# Reading a minibinder interface on the XRCC1 BRCT domain

The surface this binder covers lies around the C-terminal end of the BRCT domain of rat XRCC1, a DNA repair protein. It combines a stretch rich in leucine and proline, flanked by positive charges, with a neighbouring patch around a tryptophan. The binder is a helical miniprotein of 86 residues.

Target sequence: ELPDFFQGKHFFLYGEFPGDERRKLIRYVTAFNGELEDYMSDRVQFVITAQEWDPNFEEALMENPSLAFVRPRWIYSCNEKQKLLPHQLYGV

Starting binder sequence: MKFSNLSPRRQRYVLDFVDSLFEIYDEDDFDIKDILKEFVKNFDEDEAEDYAEAFEDAFEDGDREAAAEVAAEFLIKYGNGLFYNQ

Predicted complex (target, then binder):
Amino acid sequence: ELPDFFQGKHFFLYGEFPGDERRKLIRYVTAFNGELEDYMSDRVQFVITAQEWDPNFEEALMENPSLAFVRPRWIYSCNEKQKLLPHQLYGV
Amino acid sequence: MKFSNLSPRRQRYVLDFVDSLFEIYDEDDFDIKDILKEFVKNFDEDEAEDYAEAFEDAFEDGDREAAAEVAAEFLIKYGNGLFYNQ
Repeated sequence: ELPDFFQGKHFFLYGEFPGDERRKLIRYVTAFNGELEDYMSDRVQFVITAQEWDPNFEEALMENPSLAFVRPRWIYSCNEKQKLLPHQLYGV
Repeated sequence: MKFSNLSPRRQRYVLDFVDSLFEIYDEDDFDIKDILKEFVKNFDEDEAEDYAEAFEDAFEDGDREAAAEVAAEFLIKYGNGLFYNQ
């Protein structure tokens, strides 16, 4: 049985992702019991993005100061280690 | 002291970063240098090693304040959008 270390966590995949990465991210988030949001709702806690910081992220933070902007590497590393790693080490 | 000159929000970011590194620093499969190289695009290898050693020394001494000064210096130089846009 897979770990559930994303339980209770709400993710939004922002922007473009190279190759099959979007599909992999969906698979990993779901596999570890995270929830994927279809849009930037109030429930989103983690915005996963492959792009660099842009002004739209600052606008989102003004509306929701608790948002974390995190590189896909965080999801991949959690999968590789089979446990929740601190997302602060993978920020955008 | 670089840490004490930061805004309260940036000080919190620094401490969260430090606590996150401390959480993983002595794990068998983890290397602080590798984390820093993931954090900074095209990070100079020697510089990454110097920061990793400084963090490891602080953590071995249990010196959270020393780690915060190392992290403050690092994040002032290499901080991401969250650090600079708060």

Every structure and every effect on binding described here comes from computation rather than experiment. Each candidate is made from the parent sequence, the best design up to that point, and compared with it.

## 1. F39W

Binder Phe39, in helix 2, only grazes target Arg71, Gln88 and Leu89. What does a larger ring do here?

Result: Predicted binding is weaker, and the complex cannot be modelled with confidence. Tryptophan may be too bulky, but there are no reliable contacts to confirm this.

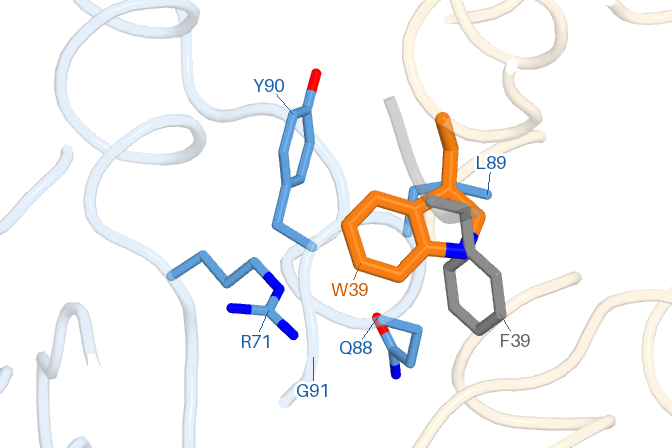
F39W beside target Arg71, Gln88 and Leu89, with the old side chain gray, the new one orange and target residues blue. These views use one predicted model apiece and draw its polar contacts as dashes; some don't hold up in repeat predictions, and the text doesn't count them.

## 2. I35K+F39Y+L82Q

Binder Ile35 rests on target Leu89, which Phe39 brushes, while the loop residue Leu82 lies against target Trp53. How do more polar replacements fare?

Result: Predicted binding is essentially unchanged, so the parent sequence stays. Lys35 hydrogen-bonds to target Tyr90, and Tyr39 packs against Leu89. Gln82 keeps Trp53 and bonds to the backbone of target Leu67, Phe69 and Val92. Binder Asp29 loses a hydrogen bond to target Lys81, and gains and losses may cancel.

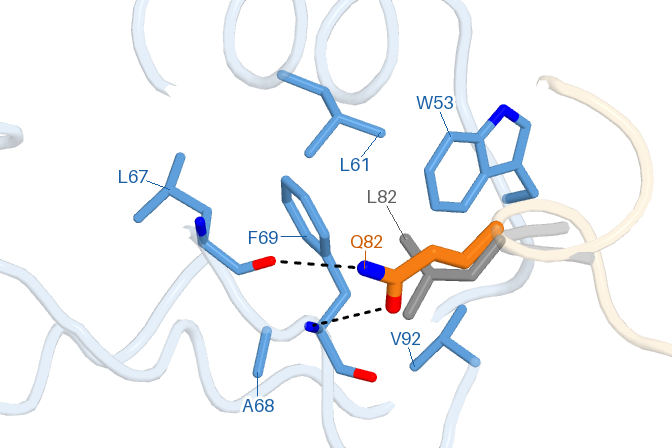
L82Q with target Trp53, Leu67, Phe69 and Val92.

## 3. L82R

Binder Leu82 offers target Trp53 only a nonpolar contact. What happens with arginine?

Result: The change is predicted to boost binding and is carried forward. Arg82 lies against target Trp53 and Leu61, hydrogen-bonds to the Leu67 backbone, and pairs its own backbone with that of Val92. It probably helps by combining a long packing surface with a polar tip.

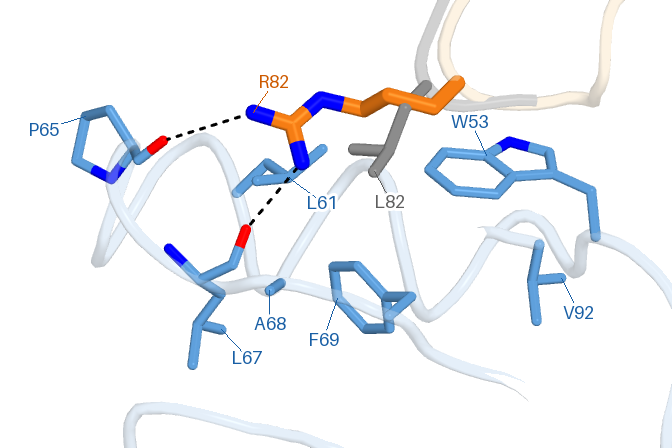
L82R with target Trp53, Leu61, Leu67 and Val92.

## 4. S20L+F39M+N85R

Binder Ser20, in helix 1, touches target Pro86 and Leu89 and hydrogen-bonds to Gln88. Phe39 skims target Leu89, and Asn85 meets Trp53. What follows from replacing all three?

Result: Predicted binding is much weaker, with no trustworthy pose. Leucine cannot make serine's side-chain hydrogen bond, but no single change can be blamed.

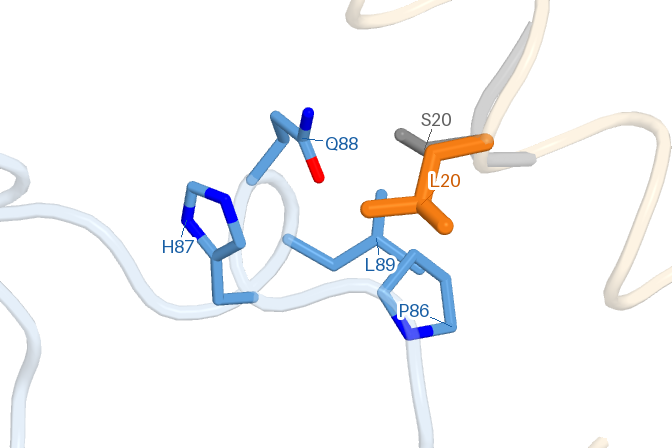
S20L, overlaid on the parent's pose, with target Pro86, Gln88 and Leu89.

## 5. N80S

In the loop, binder Asn80 hydrogen-bonds to the backbone of target Gly91 and touches Val92. How does a shorter polar side chain compare?

Result: The predicted effect is negative. Ser80 makes no lasting contact, perhaps for lack of reach in this loop. The binder also shifts: its Tyr13 and Phe17 gain contacts with target Gln88 and Pro86, while its Ser20 and Leu21 leave Leu89.

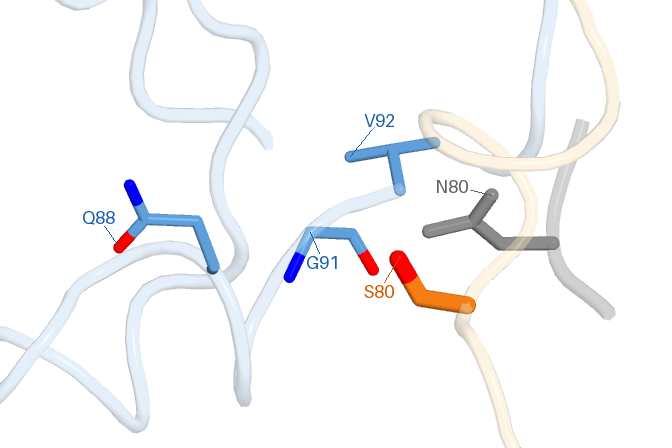
N80S with target Gln88, Gly91 and Val92.

## 6. R82K

Binder Arg82 engages target Trp53, Leu61, Leu67 and Val92. Is lysine, with the same charge, equivalent?

Result: Predicted binding is reduced. Lys82 touches only target Gly91, and the binder shifts as in candidate 5. Charge alone seems insufficient, and arginine's flat tip, with its several hydrogen-bond donors, may matter.

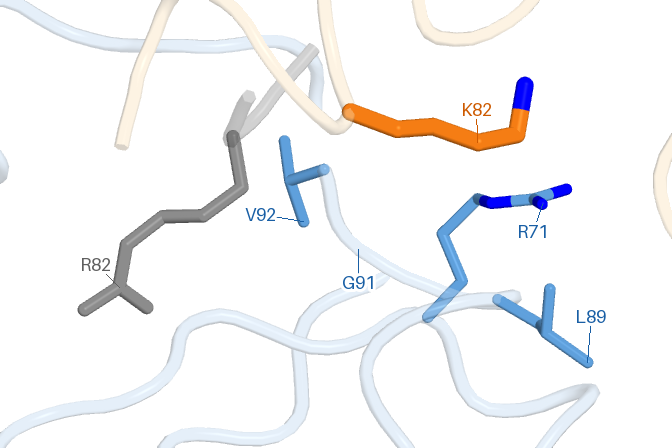
R82K, with the parent overlaid on the new pose, near target Leu89, Gly91 and Val92.

## 7. G81W

Binder Gly81 sits at the fringe of target Trp53 and Val92. What does a large aromatic side chain bring?

Result: The change is expected to reduce affinity. Trp81 finds no stable partner, and the same shift appears. Its bulk may unsettle the loop without adding any packing.

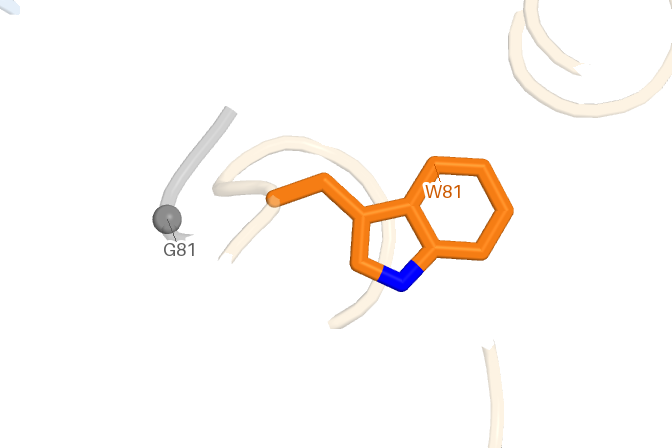
G81W, with the parent overlaid on the new pose and no target residue near enough to draw.

## 8. R82I

Binder Arg82 both packs against the target and hydrogen-bonds to its backbone. What if the side chain is branched and purely nonpolar?

Result: Predicted binding is weaker. Ile82 retains only target Trp53, and the backbone bond to Val92 passes to binder Gly81. Losing the Leu61 contact and the Leu67 bond is the likely cost.

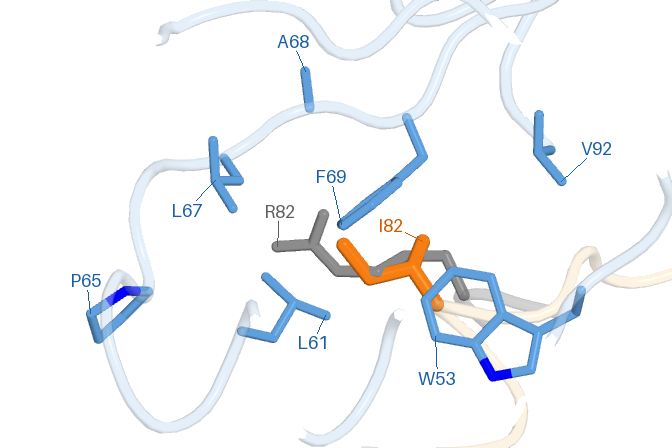
R82I with target Trp53, Leu61, Leu67 and Val92.

## 9. F39Y

Binder Phe39 makes only glancing contact with target Arg71 and Leu89. Does adding a hydroxyl matter?

Result: The change is predicted to diminish binding. Tyr39 grazes the same residues, so the contacts do not explain the loss.

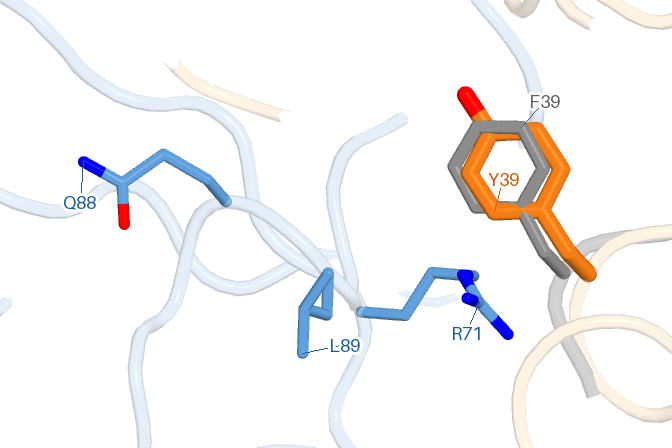
F39Y with target Arg71, Gln88 and Leu89.

## 10. D16E+G81E+R82Q

Binder Asp16 brushes target Gln88, Gly81 brushes Trp53 and Val92, and Arg82 spans Trp53, Leu61, Leu67 and Val92. How does a more acidic combination fare?

Result: Predicted binding is improved, making this the parent sequence. Glu16 remains marginal, but Glu81 packs against target Trp53. Gln82 contacts target Trp53, Ala68 and Phe69 and bonds to the backbone of Phe69 and Val92.

The fuller cover of Trp53 may help, though no change is tested alone. Helix 1 moves much as in candidates 5 to 7, so that shift is not necessarily harmful.

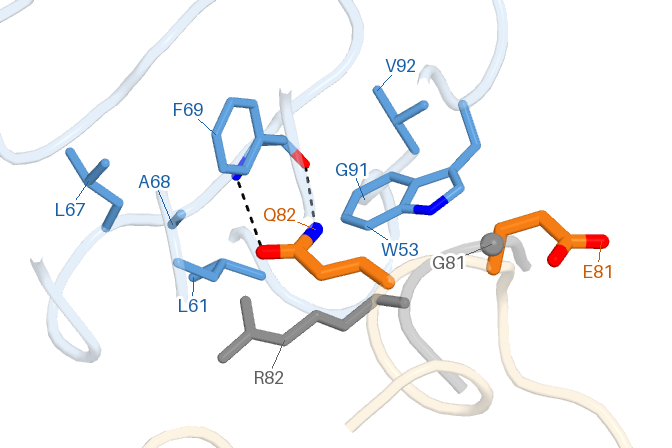
R82Q and G81E with target Trp53, Ala68, Phe69 and Val92.

## 11. Y13A+L21F+F39L

Binder Tyr13 now packs against target Gln88 and bonds to its backbone, Leu21 meets Pro86, and Phe39 rests on Leu89. What comes of resizing these three side chains?

Result: The predicted effect is strongly negative, and the binder's placement is uncertain. Removing two contacting rings while adding bulk elsewhere may spoil the fit, but the causes cannot be separated.

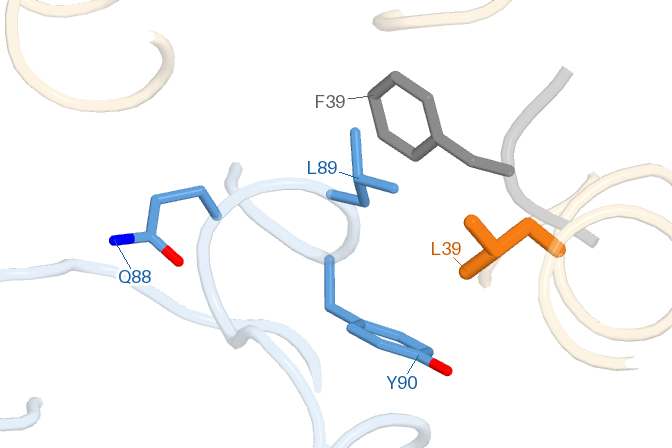
F39L with target Gln88, Leu89 and Tyr90.

## 12. N80S

In the current parent sequence, binder Asn80 bonds to the backbone of target Gln88 and Gly91 and touches Gly91 and Val92. What does serine do in this setting?

Result: Predicted binding is stronger, and the change is kept. Ser80 gives up those bonds but stays against Gly91 and Val92, while binder Glu81 gains a backbone bond with Val92. The smaller residue may let the altered loop settle closer. The contrast with candidate 5 suggests that a change's effect depends on its neighbours.

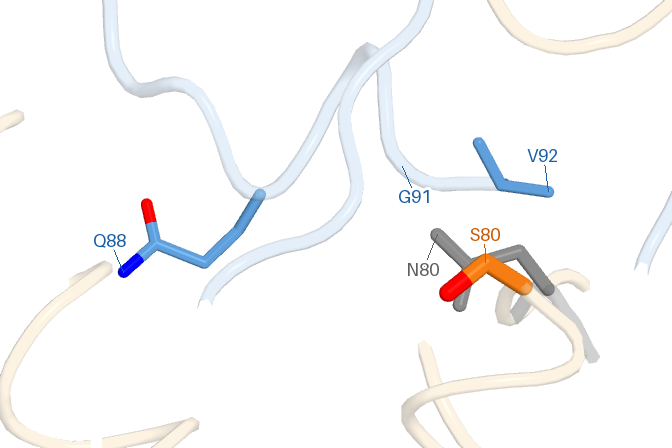
N80S with target Gln88, Gly91 and Val92.

## 13. N85V

Binder Asn85 presents a polar amide to target Trp53. How does a compact nonpolar residue compare?

Result: The change is expected to enhance affinity and joins the parent sequence. Val85 contacts target Trp53, Glu58 and Leu61, and binder Arg9 also reaches Leu61. This broader packing apparently outweighs the losses, which include a salt bridge from binder Glu38 to target Arg73.

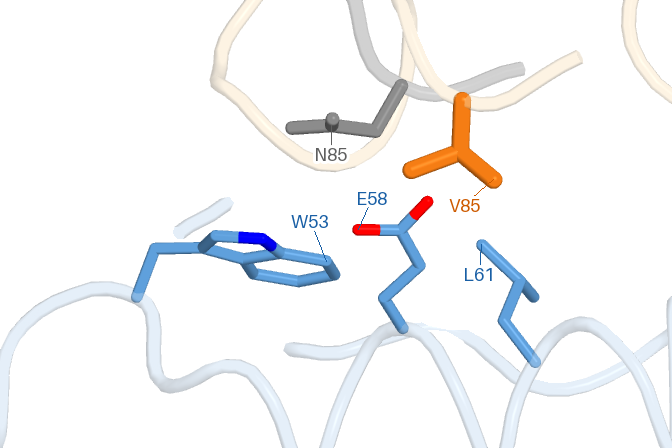
N85V with target Trp53, Glu58 and Leu61.

## 14. I24R

Binder Ile24, in helix 1, lies against target Lys83 and Leu85. What does a long, charged side chain do there?

Result: Predicted binding is greatly reduced. Arg24 bonds to the backbone of target Leu84 but brings its positive charge close to Lys83. Binder Phe30, Ile35 and Leu36 lose contacts with target Leu85, Pro86 and Leu89, respectively. Repulsion and loosened packing probably both contribute.

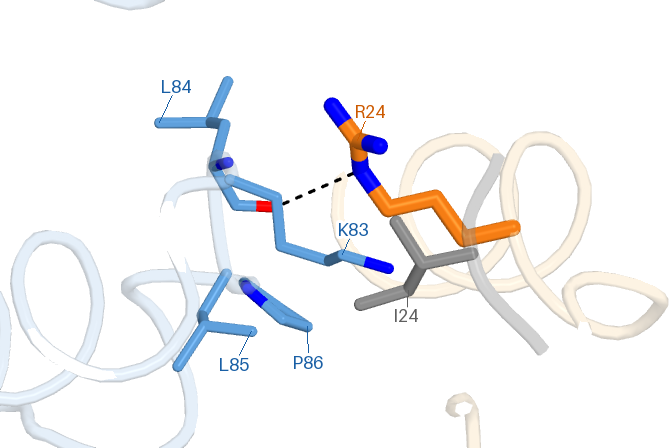
I24R with target Lys83, Leu84, Leu85 and Pro86.

## 15. E16R+L21A+E38M

Binder Glu16 skims target His87 and Gln88, Leu21 rests on Pro86, and Glu38 hydrogen-bonds to Tyr90. What is the effect of replacing them together?

Result: The combination is predicted to diminish binding sharply. Arg16 stays peripheral, Ala21 scarcely reaches Pro86, and Met38 has no consistent partner. The packing by binder Phe30, Ile35 and Leu36 that fails in candidate 14 fails here too, a plausible shared cause.

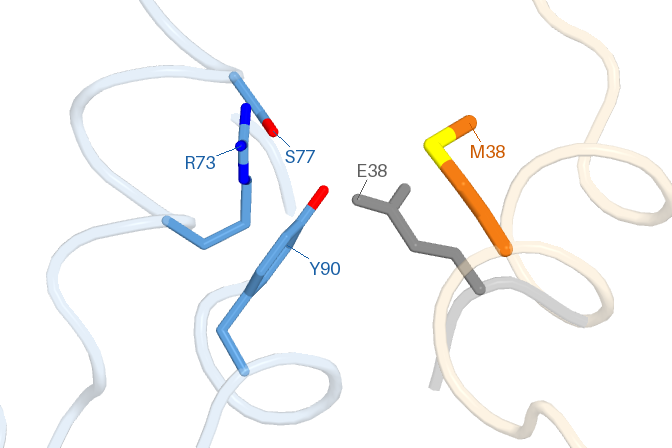
E38M with target Arg73, Ser77 and Tyr90.

## 16. Y13H+I35L+E38D

Binder Tyr13 engages target Gln88, Ile35 covers Leu85, Pro86, Leu89 and Tyr90, and Glu38 bonds to Tyr90. How do chemically similar replacements behave?

Result: Predicted binding is about unchanged, and the parent sequence is retained. His13 preserves the Gln88 contacts, but Leu35 only skims the target and Asp38 loses the Tyr90 bond. The contacts do not explain why these losses cost so little.

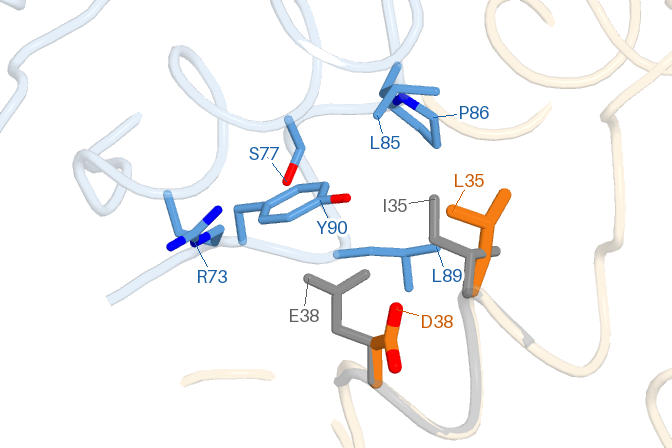
I35L and E38D with target Leu85, Pro86, Leu89 and Tyr90.

## What this target asks of a binder

The best design is candidate 13, which differs from the start by D16E+N80S+G81E+L82Q+N85V. Its predicted binding is much stronger than the starting binder's, and its interface is modelled with confidence.

Final binder sequence: MKFSNLSPRRQRYVLEFVDSLFEIYDEDDFDIKDILKEFVKNFDEDEAEDYAEAFEDAFEDGDREAAAEVAAEFLIKYGSEQFYVQ

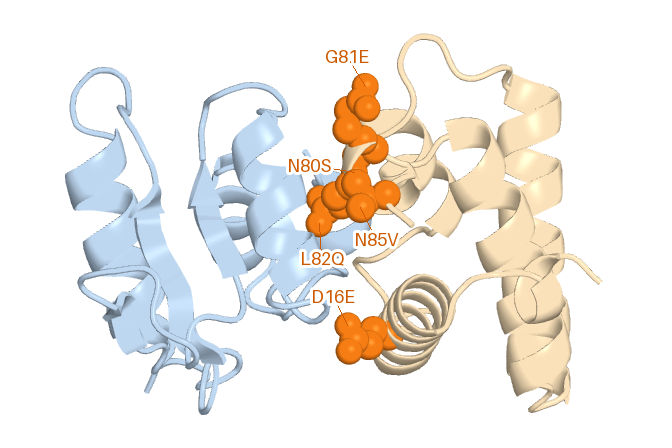
The final complex, with the target pale blue, the binder pale orange and the side chains that differ from the start as orange spheres.

The predictions favor nonpolar cover over target Leu85, Pro86 and Leu89, supplied by binder Phe17, Leu21, Ile24, Phe30, Ile35, Leu36, Phe39 and Phe74. At the edges, binder Tyr13 meets target Gln88, Glu38 bonds to Tyr90, and the acidic Glu27 and Asp29 pair with Lys83.

Around target Trp53, they favor a binder loop that both packs and hydrogen-bonds to exposed backbone. Position 82 suits arginine or, in the final combination, glutamine, while position 85 suits a compact nonpolar valine. Serine at position 80 is favored only in the design that also carries Glu16, Glu81 and Gln82.

The predictions argue against arginine at binder position 24, next to target Lys83, and against tryptophan or tyrosine in place of Phe39. They also disfavor tryptophan at position 81, and lysine or isoleucine in place of Arg82.